# Fitting a minibinder to a halobacterial galactosyltransferase

The target is a beta-1,4-galactosyltransferase from Halobacteria, possibly a single domain of it: MIFGTVGTHDQSFNRLLAGLDELADDYDEIVAQVGHSTYRPEHIQWFDFVSESKINEYYQNASVVVGHAGAGTILTALSYRKPLVLMPRRKQYDEHLDNHQLELTEALRDRDDVFVVANVDDLKGAIDKALAHTPTTSESAGELATYLSANIDQMVD

The starting design is a 64-residue minibinder: HDEDEEEEEERERELKDKLQRDIIYFFKYLRKSGYFNDTDDYKEFLKVLKKAVKKHPFLKNVYD

Predicted starting complex, target first:
């Protein structure tokens, strides 16, 4: 299963959703979270919102996650060790208030489990690379992540 | 009144910019240093971000 998601941001990300919809015949199953987007897929399975436990089931069952480059989407996919295809939302297309998702994708560009696309024409190629990916990760103690989590917690408290 | 609103918007922008920079540092440095590649660390960071957005809804745009 390919899990597509545009998160829950209130501006539409119809470019990604239409791109996934056109790929319905190329893969066994595509399921897309459309969120607040106005595009309604014609050929793939989709939903707007479900419970957090149900969202986590989609991530767990995914062979590849295809999403906007929201920090929540990225962290969730990586927490399940999923190969990730990212298309950043762009201000120029009225998809977000700024271009901060571009900066997030640049920070991830040297990962072997993240594949960044600028436009829908590259989407299939990126999905095929992600499906062929063999994880090479090793696990280590997360002392630095604990430090950063505490630092962010101080900022919002 | 209008000045107070303008100051609050600037403070909110500064917090959003700081959170964005911290997220970028997390992705760049943690993987490069070898200290952050565990799924538990991603889950812990996600919890902190959700807490931040719950307390300060204007941060949702950084999360999403």
């Amino acid at each position: 299963m390919i899990f597509g998601t545009v998160g829950t941001h209130d501006q539409s990300f119809n470019r990604l959703l239409a791109g996934l919809d056109e790929l319905a015949d190329d893969y066994d199953e595509i399921v897309a979270q459309v969120g607040h987007s106005t595009y309604r897929p014609e050929h793939i399975q989709w939903f707007d919102f479900v419970s957090e436990s149900k969202i986590n089931e989609y991530y767990q069952n995914a062979s590849v996650v295809v999403g906007h480059a929201g920090a929540g989407t990225i962290l969730t996919a990586l927490s399940y060790r999923k190969p990730l295809v990212l298309m950043p939302r762009r201000k120029q297309y009225d998809e977000h208030l700024d271009n901060h998702q571009l900066e997030l994708t640049e920070a991830l560009r040297d990962r072997d489990d993240v594949f960044v696309v600028a436009n829908v024409d590259d989407l299939k190629g990126a999905i095929d690379k992600a499906l062929a990916h063999t994880p090479t990760t090793s696990e280590s103690a997360g002392e630095l992540a604990t430090y950063l989590s505490a630092n962010i917690d101080q900022m919002v408290d | 009144h209008d000045e107070d609103e303008e100051e609050e918007e600037e403070r909110e922008r500064e917090l959003k910019d700081k959170l964005q920079r911290d997220i970028i540092y997390f992705f760049k440095y943690l993987r490069k240093s070898g200290y952050f590649n565990d799924t538990d660390d991603y889950k812990e960071f996600l919890k902190v971000l959700k807490k931040a957005v719950k307390k300060h809804p204007f941060l949702k745009n950084v999360y999403d």

The site is largely helical. The binder's first two helices cover a hydrophobic patch formed by target Ala71, Ile74, Leu75, Leu78, Leu104 and Leu108, and extend to Ile152, Met155 and Val156. Charged target residues, including Arg111 and Asp157, line the edges, while the binder's tail reaches the target loops bearing Thr8, His9 and His96.

All structures and binding changes here come from computation, with nothing measured. Each mutant is built on the working design, the best so far, and compared with it. Replacements always refer to binder residues.

## The hydrophobic patch and the tail

The first mutant combines Phe27 to His, Lys55 to Ser and Leu59 to Met, and scores far below the starting design. No reliable bound structure emerges. Phe27 originally nestles among target Ile74, Leu75, Leu104 and Leu108, where a smaller, more polar ring is probably a poor substitute. Serine also cannot reproduce Lys55's salt bridge to target Asp157.

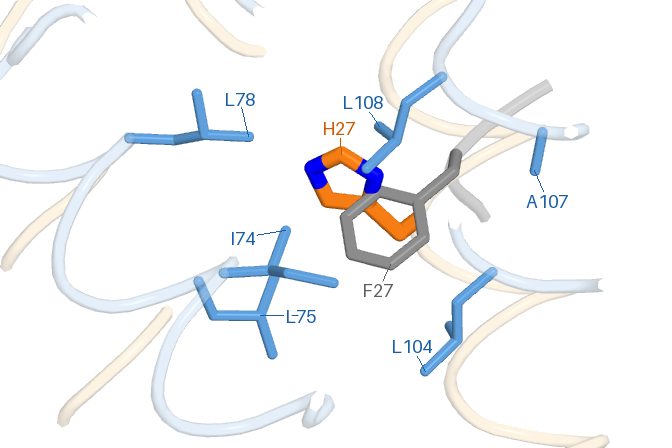
Phe27 to His beside target Ile74, Leu75, Leu104 and Leu108, with the old side chain gray, the new one orange and target residues blue. Only one of the repeated predictions is pictured each time, with dashes for its possible hydrogen bonds; some don't hold up in repeat predictions, and the text doesn't count them.

With Lys18 to Leu, Leu19 to Asn, Gln20 to His and Tyr63 to Arg, predicted binding is greatly reduced. The mutant's placement is uncertain, so only the old contacts offer clues. Lys18 and Leu19 lie against target Met155, Gln20 against His100, and Tyr63 against Gly72. Putting polar asparagine in place of a packed leucine is one plausible cost.

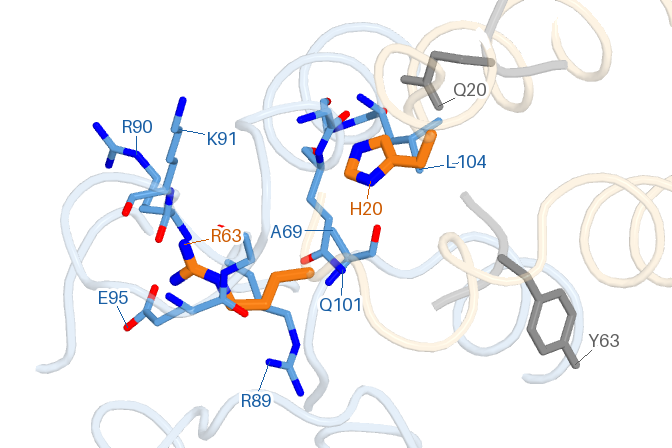
Tyr63 to Arg and Gln20 to His, overlaid on the earlier pose near target His96, His100, Gln101 and Leu104.

Pairing Leu15 to Glu with Lys60 to Glu is expected to reduce affinity sharply. Again, the complex cannot be modelled with confidence. Leu15 only grazes target Met155, but Lys60 hydrogen-bonds to Thr8 and its backbone. Glutamate cannot donate hydrogen bonds as lysine does, which may matter here.

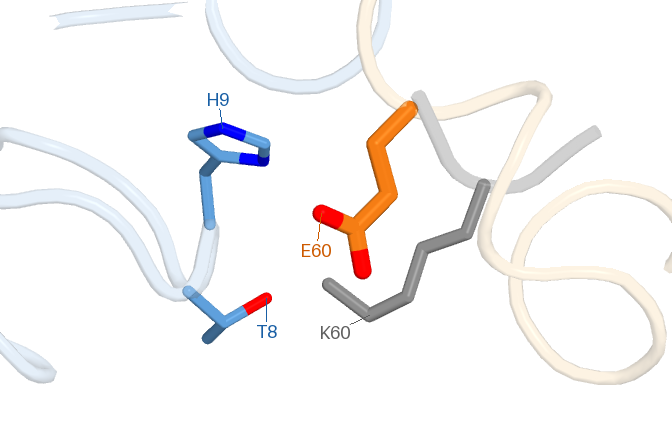
Lys60 to Glu, overlaid on the earlier pose beside target Thr8 and His9.

Computed binding goes down steeply with Tyr42 to Thr and Leu59 to His. Tyr42 covers target Leu75, Leu78 and Ser79 and hydrogen-bonds to Arg111, whereas Leu59 only brushes Val156. Threonine offers much less hydrophobic surface, though without a dependable pose that explanation is tentative.

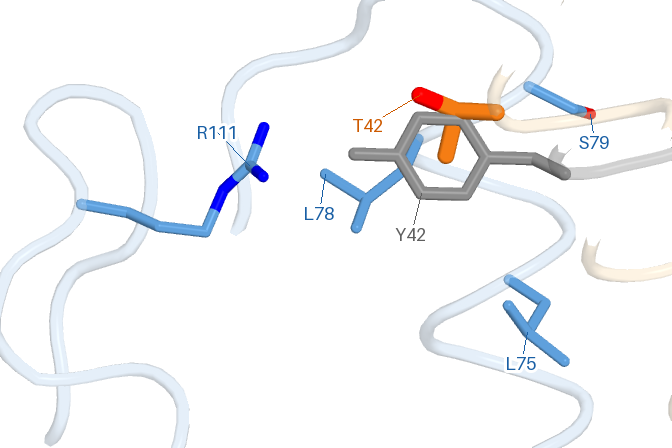
Tyr42 to Thr, overlaid on the earlier pose with target Leu75, Leu78, Ser79 and Arg111.

The mutant carrying Ile23 to Thr, Phe26 to Val and Leu49 to Ser is predicted to bind far worse. It has no trustworthy docked arrangement. The original side chains all lie on or near target Ala71 or Leu75, and shrinking them together, with two becoming polar, probably strips cover from the patch.

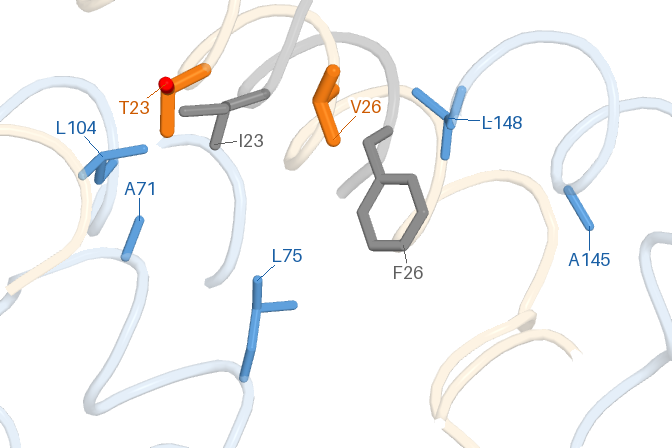
Ile23 to Thr and Phe26 to Val near target Ala71, Leu75 and Leu104.

Phe26 to Met, Tyr42 to Ile and Tyr63 to Trp together score below the starting design. These replacements keep hydrophobic character but change the shapes that met target Leu75, Leu78 and Gly72. The new contacts are unresolved, so none can be singled out.

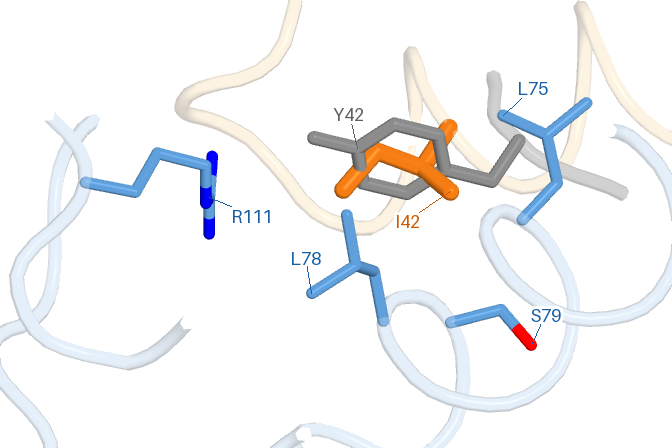
Tyr42 to Ile among target Leu75, Leu78, Ser79 and Arg111.

## The loops and helix 1

With Ser33 to Gly and Asn61 to Ser, predicted binding is improved. Position 33, in a loop, makes no lasting target contact either way. Asn61 leans on target His96, while the smaller Ser61 makes a backbone hydrogen bond to it and keeps the one to His100. Binder Asp22 also gains a hydrogen bond to target Asn151. Easier backbone positioning could explain the gain, and both replacements enter the working design.

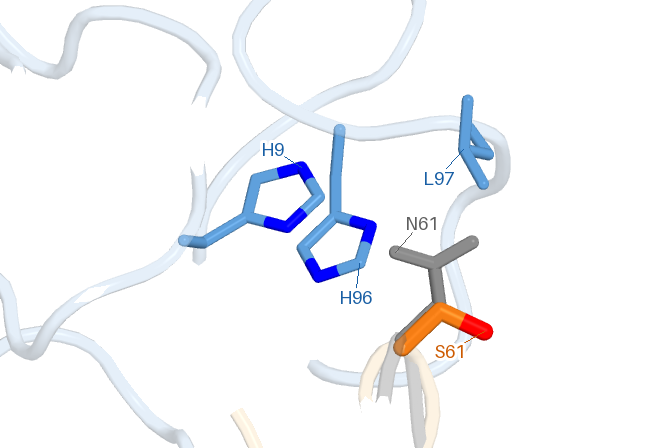
Asn61 to Ser beside target His9, His96 and Leu97.

Phe27 to Trp, Leu30 to Phe and Arg31 to Lys are expected to reduce affinity greatly. Trp27 touches more of the patch, adding target Leu104 and Ala107, and Phe30 reaches Leu144, while Lys31 drifts clear. Farther away, binder Ala52 and Lys55 lose their packing on target Val156 and Asp157. The larger rings may shift the binder, gaining local contact at the expense of overall fit.

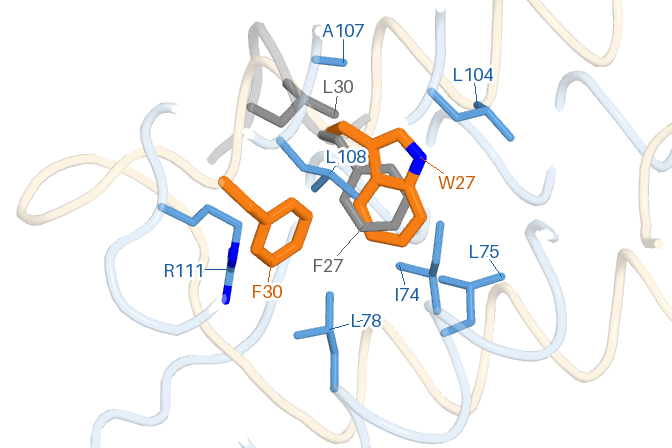
Phe27 to Trp and Leu30 to Phe with target Ile74, Leu75, Leu104, Ala107, Leu108 and Arg111.

Ile23 to Glu with Asp64 to Glu leaves predicted binding essentially unchanged. Position 23 trades packing on target Ala71 and Leu104 for a hydrogen bond to His100. Glu64 still holds target Thr8 and His9 but loses His68, and binder Lys16 finds a salt bridge to target Asp98. Gains and losses appear to balance, and the working design stays.

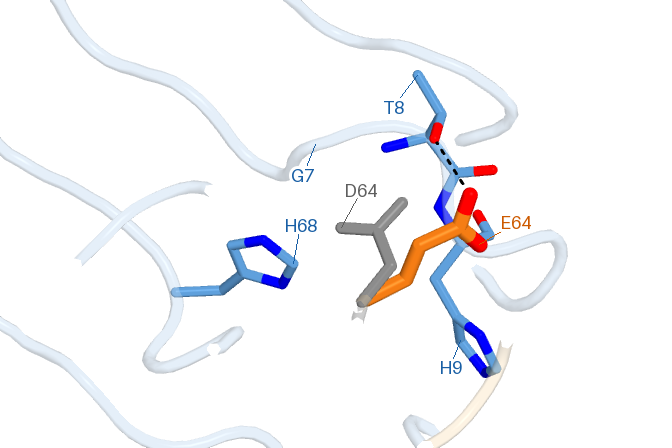
Asp64 to Glu beside target Gly7, Thr8, His9 and His68.

The combination of Gln20 to Glu, Phe36 to Asp and Ala52 to Phe is predicted to bind worse. Asp36 gains a salt bridge to target Arg81. However, Glu20 gives up hydrogen bonds to target His100 and Glu103 and sits near the like-charged Asp98, while Phe52 loses alanine's contact with Val156. Repulsion and excess bulk may outweigh the new ion pair.

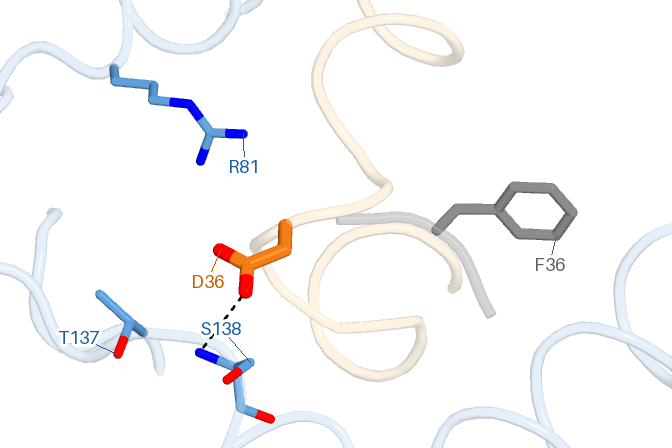
Phe36 to Asp near target Arg81, Thr137 and Ser138, with the old binder overlaid on the new pose.

## Helix 2 and the rim

Computed binding goes down with Glu44 to Ala and Lys55 to Ser. Position 44 only skims the target in either form. Ser55, though, loses both the packing and the salt bridge that lysine makes with target Asp157. Both mutants containing Ser55 fare worse, which suggests that a long, positive side chain suits this spot.

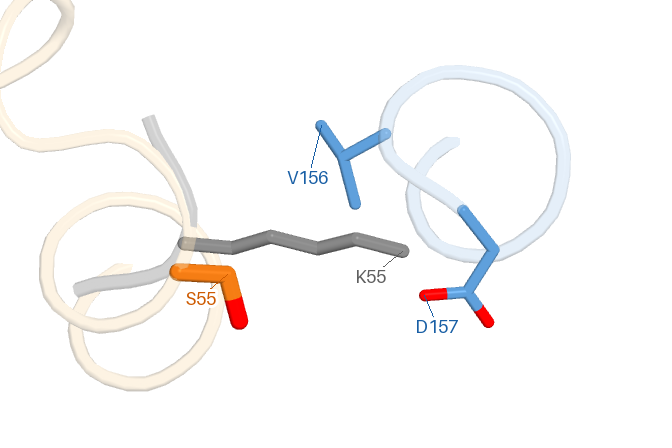
Lys55 to Ser beside target Val156 and Asp157.

Glu44 to Lys, Leu46 to Phe and Lys51 to Gln give a mutant that scores below the working design. Lys44 gains a hydrogen bond to target Thr146, and Phe46 adds Gly72 to its contacts with Leu75 and Thr76. But neutral Gln51 loses the salt bridge to target Asp153, and binder Asp64 slips from target Thr8. Either loss could contribute.

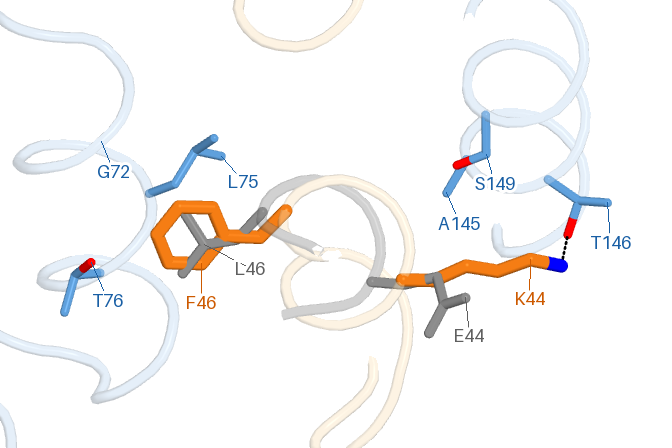
Leu46 to Phe and Glu44 to Lys with target Gly72, Leu75, Thr76, Thr146 and Ser149.

Phe36 to Lys, Asp38 to Glu and Tyr42 to Ile are expected to enhance affinity. Lys36 pairs backbones with target Ser138. Ile42 keeps the packing on target Leu75, Leu78 and Ser79 but drops the hydrogen bond to Arg111, which the longer Glu38 now engages through a salt bridge. That handover may explain why Ile42 succeeds here after appearing in an earlier, lower-scoring mutant. All three are carried forward.

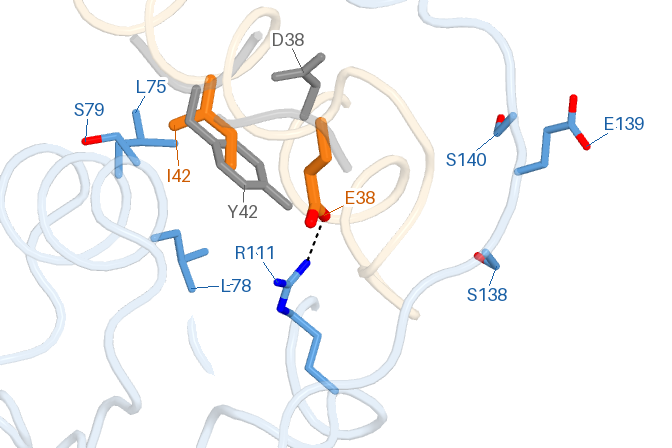
Tyr42 to Ile and Asp38 to Glu with target Leu75, Leu78, Ser79, Arg111 and Ser138.

Computed binding goes up with Glu9 to Lys, Gln20 to Leu, Tyr29 to Leu and Thr39 to Val. Lys9 stays away from the target. Leu20 and Val39 retain their predecessors' packing, on target His100 and on Ser79 and Arg81 respectively. Leu29 keeps target Leu144 but loses tyrosine's hydrogen bonds to the Ala141 and Gly142 backbone. The contacts do not clearly explain the gain, although less polar side chains may be cheaper to bury. This becomes the working design.

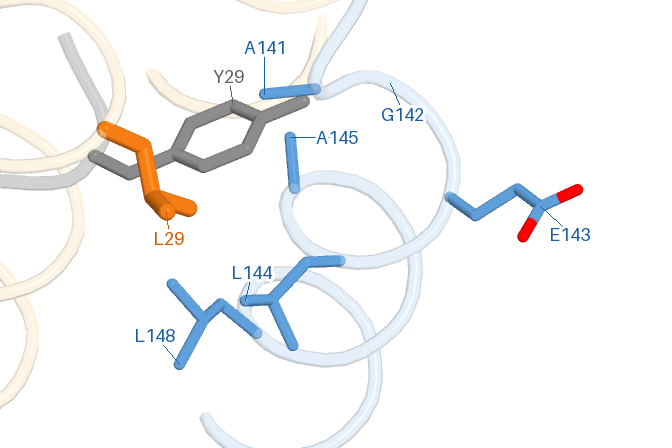
Tyr29 to Leu beside target Ala141, Gly142, Leu144 and Leu148.

## The tail and the target's last helix

For Ile24 to Arg, His56 to Asp, Ser61 to Tyr and Asp64 to Ser, predicted binding is reduced. Arg24 turns packing on target Glu103 into a salt bridge, and Tyr61 reaches His9 and Leu97. Meanwhile, Asp56 loses hold of target Val156, and Ser64 gives up the hydrogen bonds to Thr8 and His9. The new contacts apparently fail to compensate.

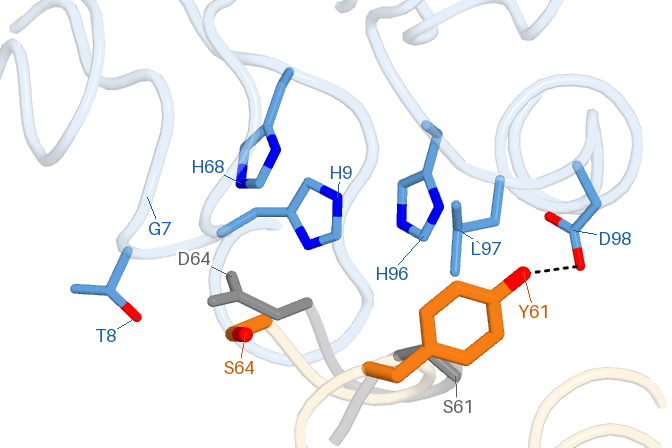
Asp64 to Ser and Ser61 to Tyr with target Thr8, His9, His96 and Leu97.

A mutant with Leu19 to Phe, Ile23 to Thr and Leu49 to Ala is predicted to bind worse. Phe19 loses leucine's contacts with target Ile152 and Met155, Thr23 moves from Ala71 to Leu104, and Ala49 no longer reaches the target. Binder Leu46 also lifts off target Thr76, suggesting generally looser packing.

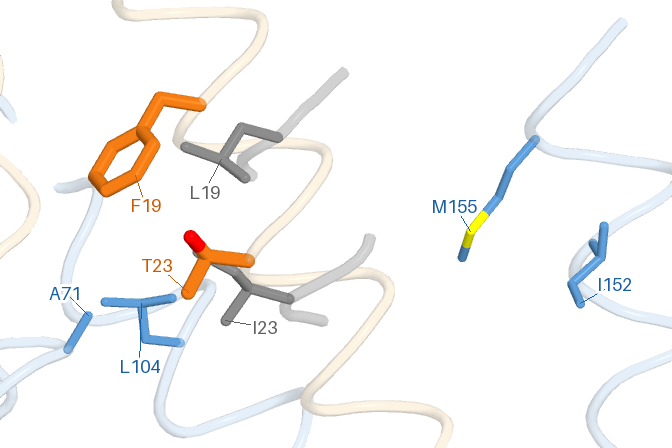
Ile23 to Thr and Leu19 to Phe with target Ala71, Leu104, Ile152 and Met155.

Asp40 to Ala, Leu46 to Asp and Asp64 to Ala score about level with the working design, which stays. Position 40 remains out of contact, and Asp46 keeps target Leu75 but loses Thr76. Ala64 and binder Lys60 both lose their hydrogen bonds to target Thr8. A new backbone bond between binder Gly33 and target Ser138 hardly explains this tolerance. The result argues against blaming the earlier drops on lost Thr8 bonds alone.

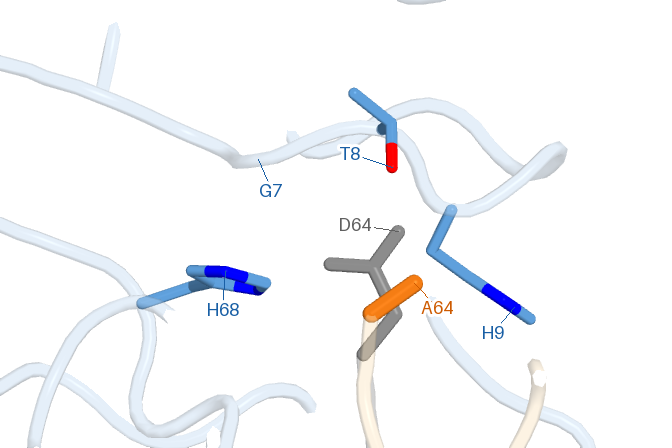
Asp64 to Ala beside target Gly7, Thr8, His9 and His68.

With Leu19 to Tyr, Asp22 to His and His56 to Phe, predicted binding is about the same, and none is adopted. Tyr19 still covers target Ile152 and Met155, His22 stays on Ile152, and Phe56 keeps the packing on Val156 without the hydrogen bond. A ring can therefore fit at 19, and the earlier loss of contact by Phe19 may reflect its companion replacements.

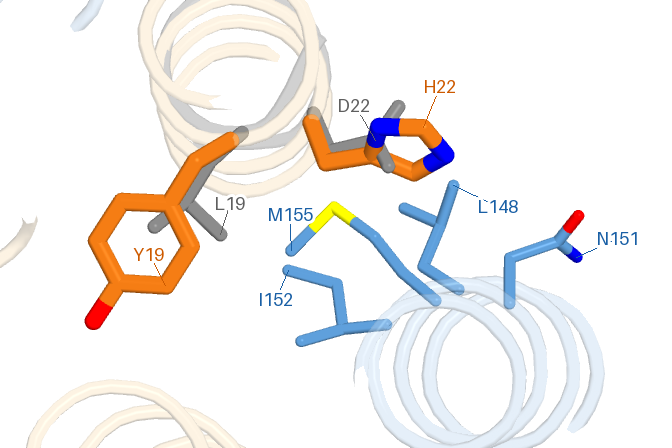
Asp22 to His and Leu19 to Tyr with target Leu148, Asn151, Ile152 and Met155.

## What this target wants

The best design is the mutant that introduces Lys9, Leu20, Leu29 and Val39, having inherited Gly33, Lys36, Glu38, Ile42 and Ser61. It scores far above the start, with a confidently modelled interface: HDEDEEEEKERERELKDKLLRDIIYFFKLLRKGGYKNEVDDIKEFLKVLKKAVKKHPFLKSVYD

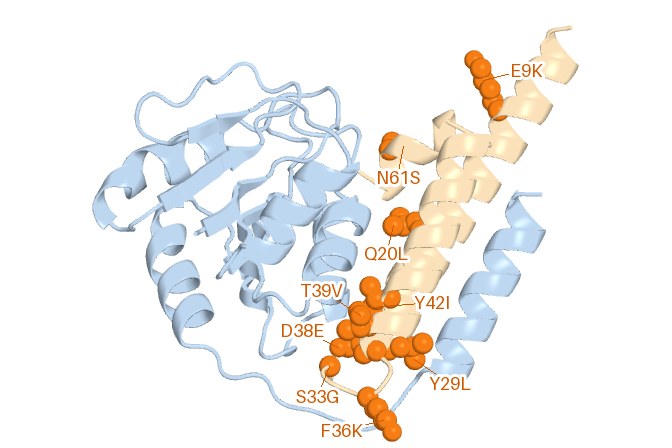
The final complex, with the target pale blue, the binder pale orange and side chains that differ from the start as orange spheres.

Because replacements came in groups, individual preferences are inferences. The predictions favor a hydrophobic center, with binder Phe26, Phe27, Ile42 and Phe45 around target Leu75. They also favor nonpolar side chains at binder positions 20, 29 and 39, leucine or tyrosine at 19 against target Ile152 and Met155, and histidine or phenylalanine at 56 against Val156.

At the rim, they favor complementary charges: binder Glu38 for target Arg111, Lys51 for Asp153 and Lys55 for Asp157. Small residues suit binder positions 33 and 61, while 23, 46 and 64 can tolerate quite different chemistry in some combinations.

The predictions argue against shrinking several central side chains at once, enlarging positions 27 and 30 together, placing a negative charge at 20 near target Asp98, or removing the rim lysines. An added contact seems worthwhile only when the rest of the interface stays seated.